Changing an antibody Fv against a HicB-like antitoxin

The target is a bacterial protein with a HicB-like antitoxin domain: MAKVKPQFTAVFEKSTKWYIGWVEEIPGVNTQGKTLTEAKKNLKEALAMVLESNREQAHRSHRGQHLIRTLITPATL

The starting binder pairs heavy and light variable domains: VH: EVQLVESGGGLVQPGGSLRLSCAASGFELEINLMHWVRQAPGKGLEWVAATFVPRRWKTYADSVKGRFTISADTSKNTAYLQMNSLRAEDTAVYYCARSIYIPGRLFFYWGQGTLVTVSS VL: DIQMTQSPSSLSASVGDRVTITCRASQSIYNLLAWYQQKPGKAPKLLIYSATRLDSGVPSRFSGSRSGTDFTLTISSLQPEDFATYYCQQLYKDFTFGQGTKVEIK

Modelled complex:
Amino acid sequence: MAKVKPQFTAVFEKSTKWYIGWVEEIPGVNTQGKTLTEAKKNLKEALAMVLESNREQAHRSHRGQHLIRTLITPATL
Amino acid sequence: EVQLVESGGGLVQPGGSLRLSCAASGFELEINLMHWVRQAPGKGLEWVAATFVPRRWKTYADSVKGRFTISADTSKNTAYLQMNSLRAEDTAVYYCARSIYIPGRLFFYWGQGTLVTVSS
Amino acid sequence: DIQMTQSPSSLSASVGDRVTITCRASQSIYNLLAWYQQKPGKAPKLLIYSATRLDSGVPSRFSGSRSGTDFTLTISSLQPEDFATYYCQQLYKDFTFGQGTKVEIK
Repeated sequence: MAKVKPQFTAVFEKSTKWYIGWVEEIPGVNTQGKTLTEAKKNLKEALAMVLESNREQAHRSHRGQHLIRTLITPATL
Repeated sequence: EVQLVESGGGLVQPGGSLRLSCAASGFELEINLMHWVRQAPGKGLEWVAATFVPRRWKTYADSVKGRFTISADTSKNTAYLQMNSLRAEDTAVYYCARSIYIPGRLFFYWGQGTLVTVSS
Repeated sequence: DIQMTQSPSSLSASVGDRVTITCRASQSIYNLLAWYQQKPGKAPKLLIYSATRLDSGVPSRFSGSRSGTDFTLTISSLQPEDFATYYCQQLYKDFTFGQGTKVEIK
């Protein structure tokens, strides 16, 4: 199944002590890291949290529960 | 460990000016999205302004655009709100706040607020 | 500006009740929605971030959910310390708040 996700631009800048990262299209998503690699990792995690689907959120909230999951498909039109 | 302390509130006449300060400790201002949020007596929270300090990006609520200016001085770890042409409806407790995503969560910190009263 | 329409504006409830508060965004904000609790004379306190995630130290009776642009804060069993005013805020771009919901003792 092809995923259709919005495209976002990650921007990074070195400050005195930190690499600062943010998502240009979403001013509220920003992070820091001691290295560029760390800042990139941190920003990807923040963005993934922001974009998490309802299905992914439901699976996270159900961890450790005894549940029966069944895929269903809509009736053919 | 992270603390935000607002100062500079007080009584001012309509048309006057005030400058609010938000001193930060335990976290470097240069790496943060800083907000000002106000609450009029008996009313709800209203976002006023924000700046992303390293880029000096600034955005304002329509109600204050052209009258208020947000700024920061990273050497003093302090954010500011310059308020000009004050009106009675600007009377509120003004909070500063900061937000940053650190691995696994959002950190969102509030100051305790400073009262601005605009009255004849 | 992104409008956040919060409802109800107030409600009365008893200890042990299930309480539900909703916010609707005027456009997509993804999961960039926070819930706050505020008691009189105090600064707001973060409860839920990213629509569904509890802040550290927040009791598990609080939960958040999202369906499209509709967001819900639920208190599964209201406690005496939960009588307060609750706000949603979108963190997508212009950071607007909902109007607030005052939860009062019935």

The site spans strands bearing Glu13, Ile20, Trp22 and Asn30 to Gln32, a loop from Ile26 to Val29, and a helix presenting Asn42, Ala46, Met49 and Val50. Binder residues are labelled heavy or light and numbered sequentially along each chain; all others are the target's. Every structure and outcome here comes from computation, with no affinity measured.

1. The first variant changes heavy Arg55, which only grazes Glu13, to His. Its predicted affinity is about the same, so the starting design remains the running best. The histidine finds no steady partner, and there was probably little to lose here.

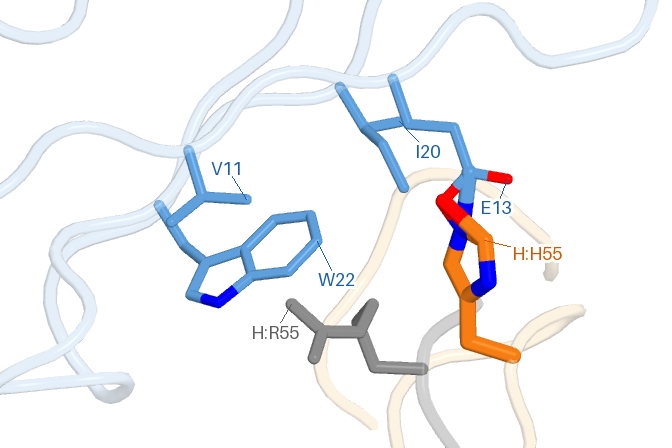
Heavy Arg55 to His near Glu13, Ile20 and Trp22, with the old side chain gray, the new one orange and target residues blue. These views use one predicted model apiece and draw its polar contacts as dashes; the text goes by what most predictions agree on, which may be fewer bonds.

2. Light Tyr49, a framework residue lying against Met49, becomes Leu. The predicted outcome is a loss of binding, and the tyrosine stays. Leucine makes no lasting contact, and light Ser50 also loses Met49. An aromatic face probably suits the methionine better than a shorter, branched side chain.

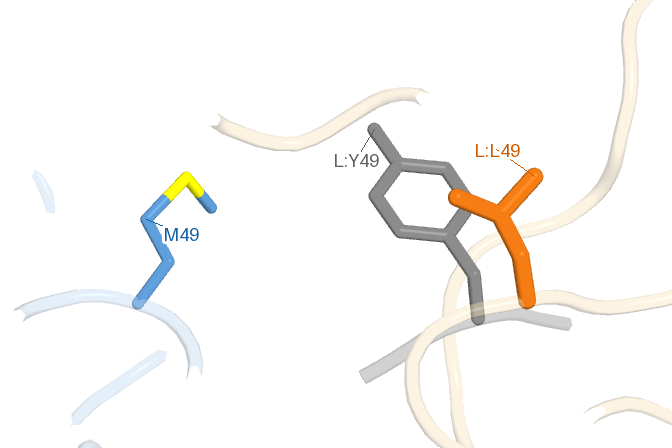
Light Tyr49 to Leu, with Met49.

3. This variant combines heavy Gly104 to Lys with light Ser50 to Phe. The glycine brushes Glu45 and Met49, and the serine touches Met49. The prediction is favorable, making this the running best. The phenylalanine covers Ala46, Met49 and Val50, though light Tyr49 loses Met49, and the lysine just reaches Glu45. Nonpolar burial or charge attraction could explain the gain.

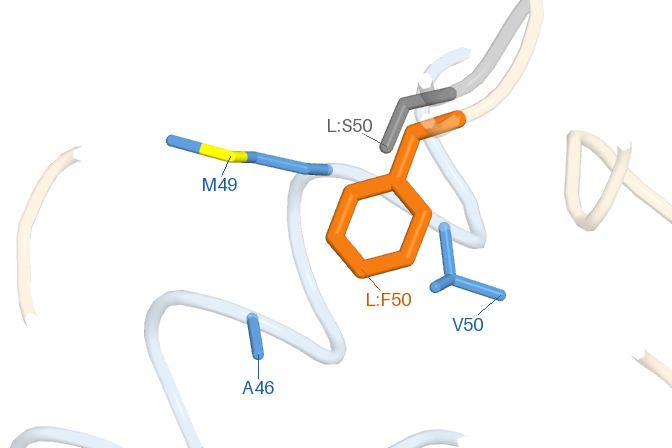
Light Ser50 to Phe, with Ala46, Met49 and Val50.

4. Heavy Glu28 to Tyr and heavy Glu30 to Phe replace a contact with Lys17 and a hydrogen bond to Ser15. The running best is expected to remain the better binder. The phenylalanine meets Trp18, while the tyrosine hardly reaches Gln32. One stacking contact may not repay the lost polar partners.

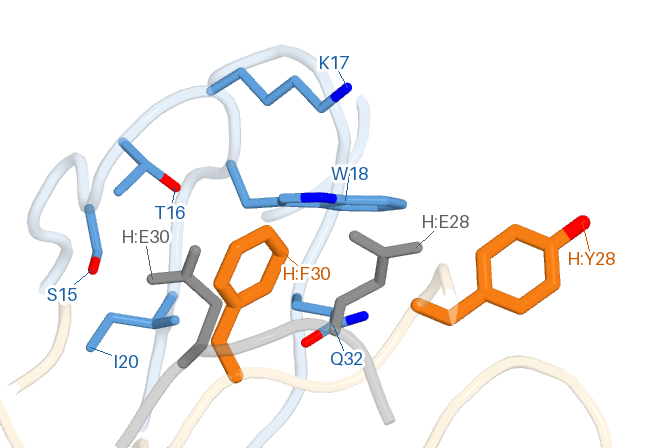
Heavy Glu28 to Tyr and heavy Glu30 to Phe, with Ser15, Lys17, Trp18 and Gln32.

5. Heavy Pro54, which has no steady contact, becomes Trp, and heavy Pro103, resting against Asn42 and Glu45, becomes Lys. Modelling suggests far better binding, and both changes carry forward. The tryptophan hydrogen-bonds to Glu13 and lies across Lys14, Ser15, Ile20 and Trp22; the lysine makes a backbone hydrogen bond to Asn42. Filling unused surface with an indole is a plausible explanation, though neither change is tested alone.

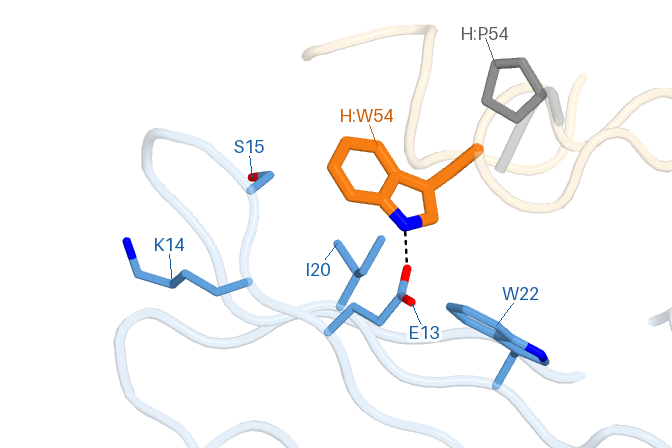
Heavy Pro54 to Trp, with Glu13, Lys14, Ser15, Ile20 and Trp22.

6. Light Asn31 to Val comes with light Ala51 to Lys. The asparagine hydrogen-bonds to Gln57 and the backbone of Met49, Val50 and Glu52; the alanine has no regular partner. Predicted affinity falls sharply, and the pair is dropped. The valine touches Ser53 and the lysine forms a salt bridge with Glu56, which probably cannot replace the amide's hydrogen-bond network.

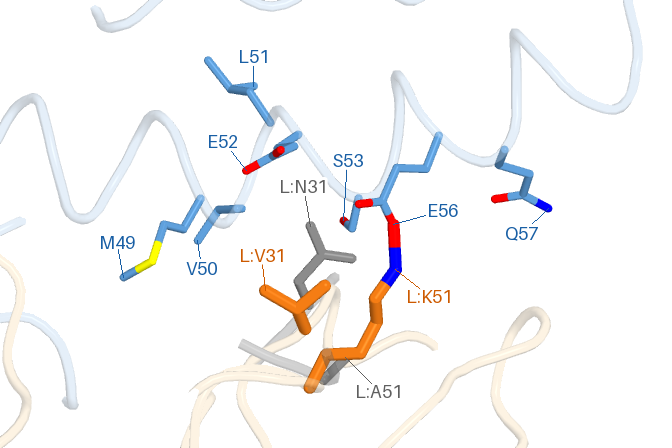
Light Asn31 to Val and light Ala51 to Lys, with Met49, Val50, Glu52, Ser53 and Glu56.

7. Heavy Arg55, which now rests on Trp22, becomes Asp. The computed result is weaker binding, so the arginine stays. Aspartate makes no steady contact, and heavy Trp54 loses Glu13 and Trp22. A short acid may suit this acidic neighborhood poorly, and the position seems to matter more now that it touches Trp22.

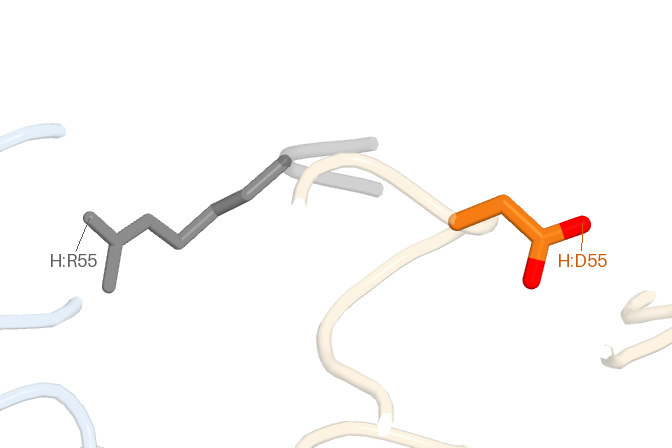
Heavy Arg55 to Asp, with the old binder laid onto the new pose and no target residue close enough to draw.

8. Heavy Ser99, which makes a backbone hydrogen bond to Asn30, becomes Leu. The prediction is strongly unfavorable, and the serine is kept. The bond survives, but heavy Tyr101 shifts from Val29 toward Asn42 and Glu45. Extra bulk at the base of CDR-H3 may displace the loop.

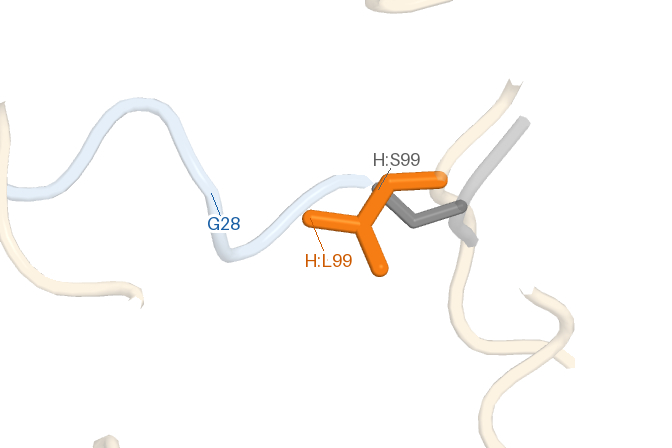
Heavy Ser99 to Leu, with Gly28.

9. Heavy Trp54 returns to Pro, and heavy Ile100 becomes Leu. The tryptophan spans Glu13 to Ser15, Ile20 and Trp22; the isoleucine lies along Asn30 to Gln32. The running best is predicted to bind far better and is retained. Leucine keeps the same partners, whereas proline keeps only Ile20. That points toward the missing indole without clearing the leucine.

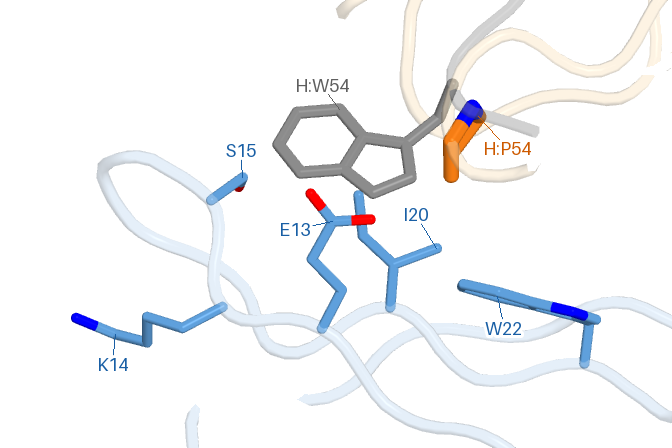
Heavy Trp54 to Pro, with Glu13, Lys14, Ser15, Ile20 and Trp22.

10. Heavy Trp57, which sits against Pro27, becomes Pro. The model suggests much poorer binding, so the change is set aside. The new proline has no stable contact, and heavy Trp54 loses Trp22. Aromatic rings stack well on proline, so the cost may reflect both lost stacking and a constrained CDR-H2 backbone.

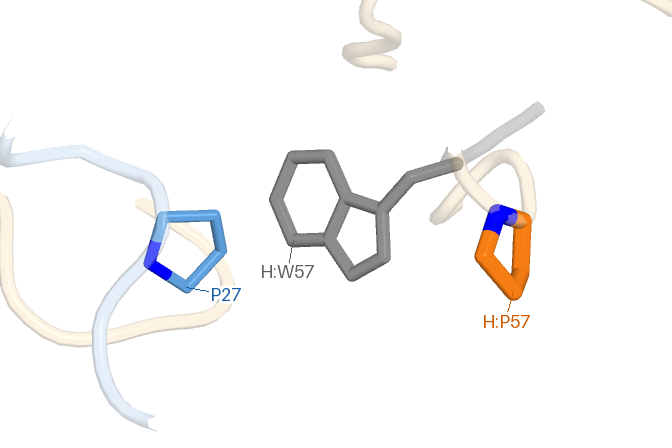
Heavy Trp57 to Pro, with Pro27.

11. Light Phe50, covering Ala46, Met49 and Val50, becomes Ala. Predicted affinity increases, and this becomes the running best. Alanine touches only Met49, but heavy Tyr101 now reaches Met49 and Val50, and light Tyr49 regains Met49. The phenylalanine apparently took up space its neighbors use better, even though it arrived in an improved variant.

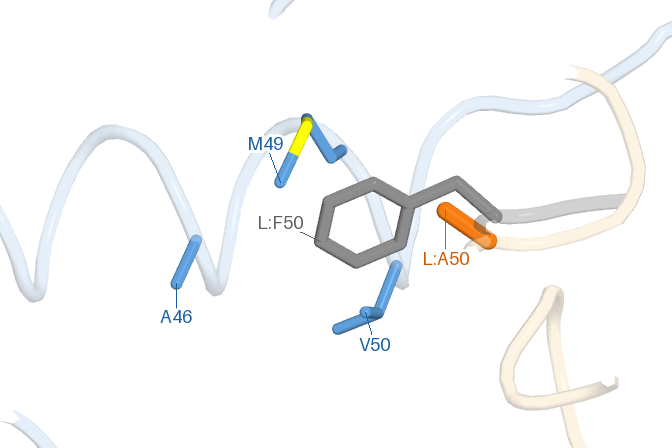
Light Phe50 to Ala, with Ala46, Met49 and Val50.

12. Light Tyr30, in contact with Phe8 and Leu51, becomes Trp. The predicted outcome is no real change in binding, and the tyrosine stays. Tryptophan keeps both partners and adds Pro6, so this nonpolar patch seems to accept either ring.

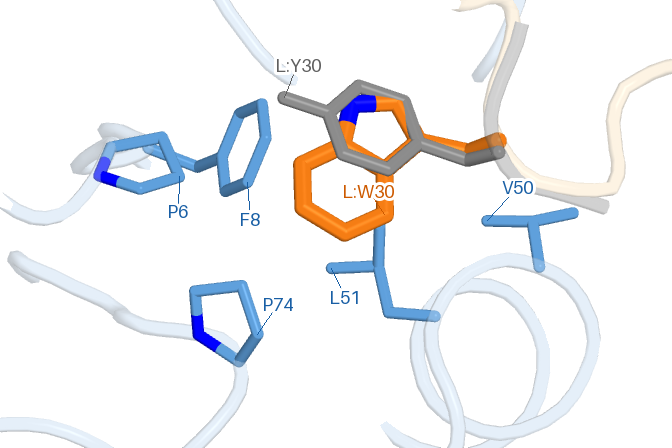
Light Tyr30 to Trp, with Pro6, Phe8 and Leu51.

13. Heavy Arg55 to Gln and heavy Ile102 to Thr alter residues touching Trp22 and Gln32, respectively. The pair is computed to be very unfavorable and is discarded. Glutamine stays against Trp22 and hydrogen-bonds to it, while threonine trades Gln32 for a hydrogen bond to Asn42. These bonds may not compensate for the lost charge or nonpolar surface.

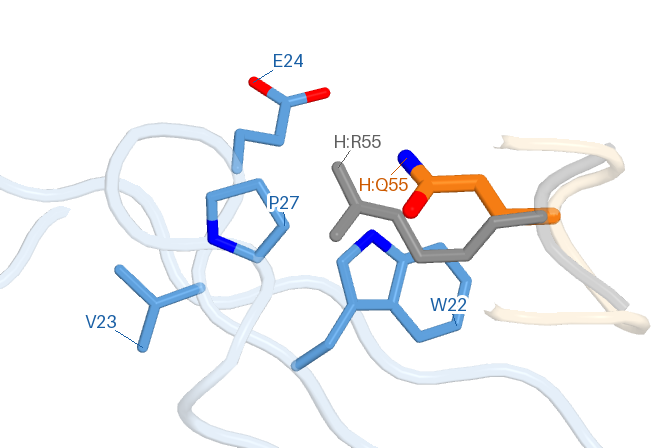
Heavy Arg55 to Gln, with Trp22, Val23, Glu24 and Pro27.

14. Heavy Arg55, lying on Trp22, becomes Gly. The running best is expected to bind better and stands. Glycine has no steady contact, and heavy Trp54 loses Lys14. Since simply removing the side chain hurts, the arginine itself probably contributes, and aspartate's earlier result need not reflect repulsion alone.

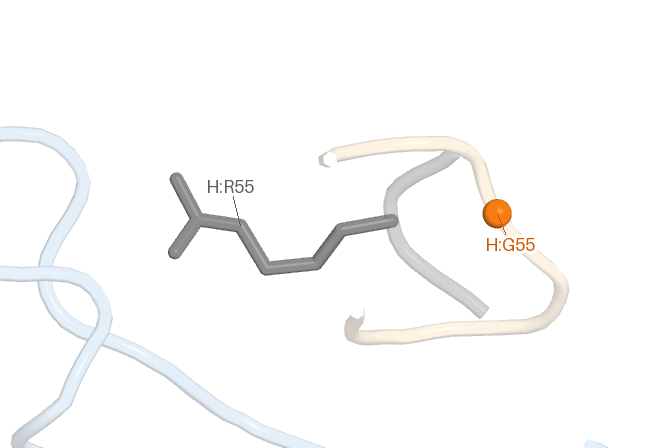
Heavy Arg55 to Gly, with the old binder laid onto the new pose and no target residue near enough to show.

15. Heavy Arg55 to Lys is paired with light Tyr92 to Val; the old residues touch Trp22 and Ile26, respectively. The calculation suggests far poorer binding, so neither is kept. Lysine preserves the charge and the Trp22 contact, while valine leaves Ile26 and forms a backbone hydrogen bond with Gly28. Uncovering Ile26 is a plausible cause, although the lysine may share the blame.

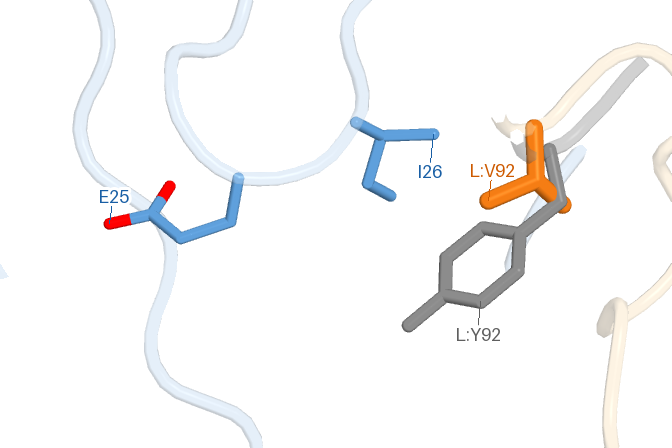
Light Tyr92 to Val, with Glu25 and Ile26.

16. Heavy Asn32, at the fringe of Asn30 and Gln32, becomes His. Predicted affinity is maintained, and the running best is unchanged. Histidine hydrogen-bonds to Gln32, while heavy Trp54 loses Lys14. The two may cancel, or the new bond may merely replace one to water.

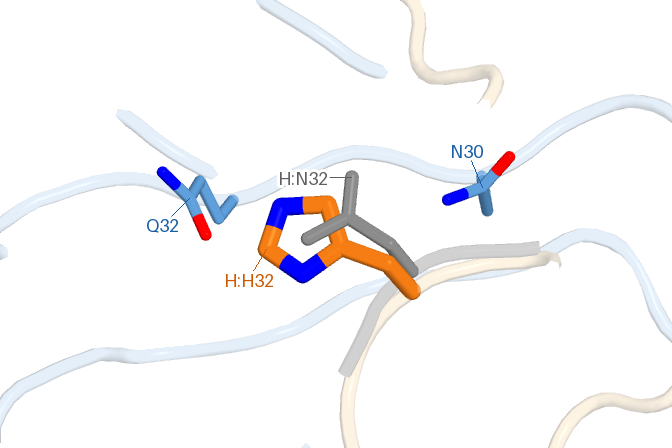
Heavy Asn32 to His, with Asn30 and Gln32.

17. Heavy Leu33, against Gly28, becomes Asp, and light Leu32, against Ile26 and Val50, becomes Pro. The modelled outcome is a large loss of binding, and both leucines stay. Aspartate hydrogen-bonds to Asn30, proline keeps only Val50, and heavy Phe52 and heavy Trp54 lose contacts. Burying a charge or reshaping CDR-L1 could each be costly.

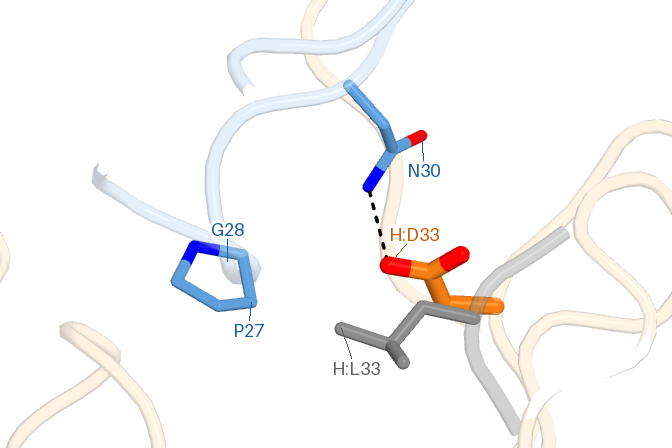
Heavy Leu33 to Asp, with Pro27, Gly28 and Asn30.

18. Heavy Ile100, lying along Asn30 to Gln32, becomes Tyr, and heavy Ile102, touching Gln32, becomes Leu. The prediction is strongly unfavorable, and the pair is dropped. Tyrosine only skims Asn30 and Gln32, leucine moves to Asn42, and heavy Lys103 loses its bond there. The branched isoleucines may fit this strand better, though their roles are not separated.

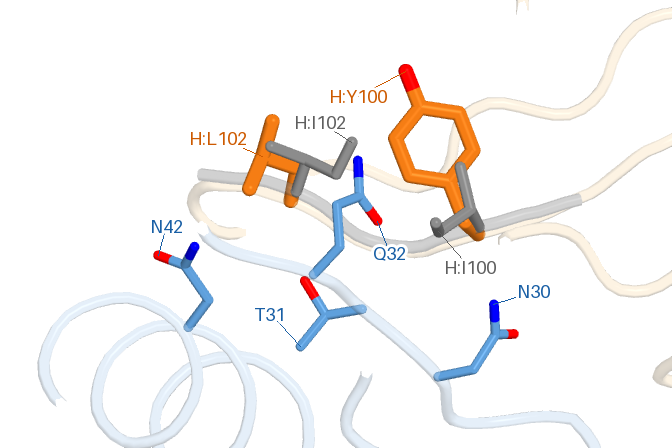
Heavy Ile100 to Tyr and heavy Ile102 to Leu, with Asn30, Thr31, Gln32 and Asn42.

The best design overall is variant 11, carrying heavy Pro54 to Trp, heavy Pro103 to Lys, heavy Gly104 to Lys and light Ser50 to Ala. It has a confidently modelled interface and is predicted to bind far better than the start.

Its sequence is: VH: EVQLVESGGGLVQPGGSLRLSCAASGFELEINLMHWVRQAPGKGLEWVAATFVWRRWKTYADSVKGRFTISADTSKNTAYLQMNSLRAEDTAVYYCARSIYIKKRLFFYWGQGTLVTVSS VL: DIQMTQSPSSLSASVGDRVTITCRASQSIYNLLAWYQQKPGKAPKLLIYAATRLDSGVPSRFSGSRSGTDFTLTISSLQPEDFATYYCQQLYKDFTFGQGTKVEIK

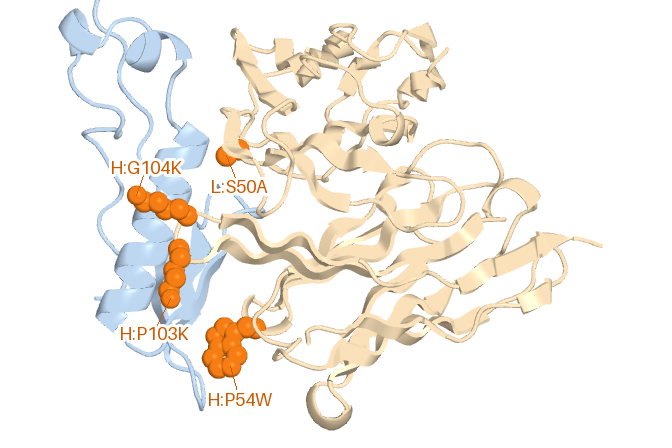
The final complex, with the target pale blue, the binder pale orange and side chains that differ from the start as orange spheres.

On the target's strands and adjoining loop, the predictions favor large CDR-H2 side chains: heavy Trp54 over Ile20 and Trp22 and bonded to Glu13, heavy Arg55 against Trp22, and heavy Trp57 on Pro27. In CDR-H3 they favor a small heavy Ser99, with heavy Tyr101 pairing its backbone with Asn30. The isoleucines at heavy 100 and 102 and the lysines at heavy 103 and 104 belong to the favored design, but are only ever changed in pairs.

On the helix, the predictions favor an aromatic light Tyr49 against Met49 and a small light Ala50 that leaves room for heavy Tyr101. Tyr or Trp serves at light 30. Paired changes also argue for keeping the amide of light Asn31 and the cover that light Leu32 and light Tyr92 give Ile26. They disfavor bulk at heavy 99 or light 50, Asp or Gly at heavy 55, proline at heavy 57, and trading established contacts for an isolated hydrogen bond or salt bridge.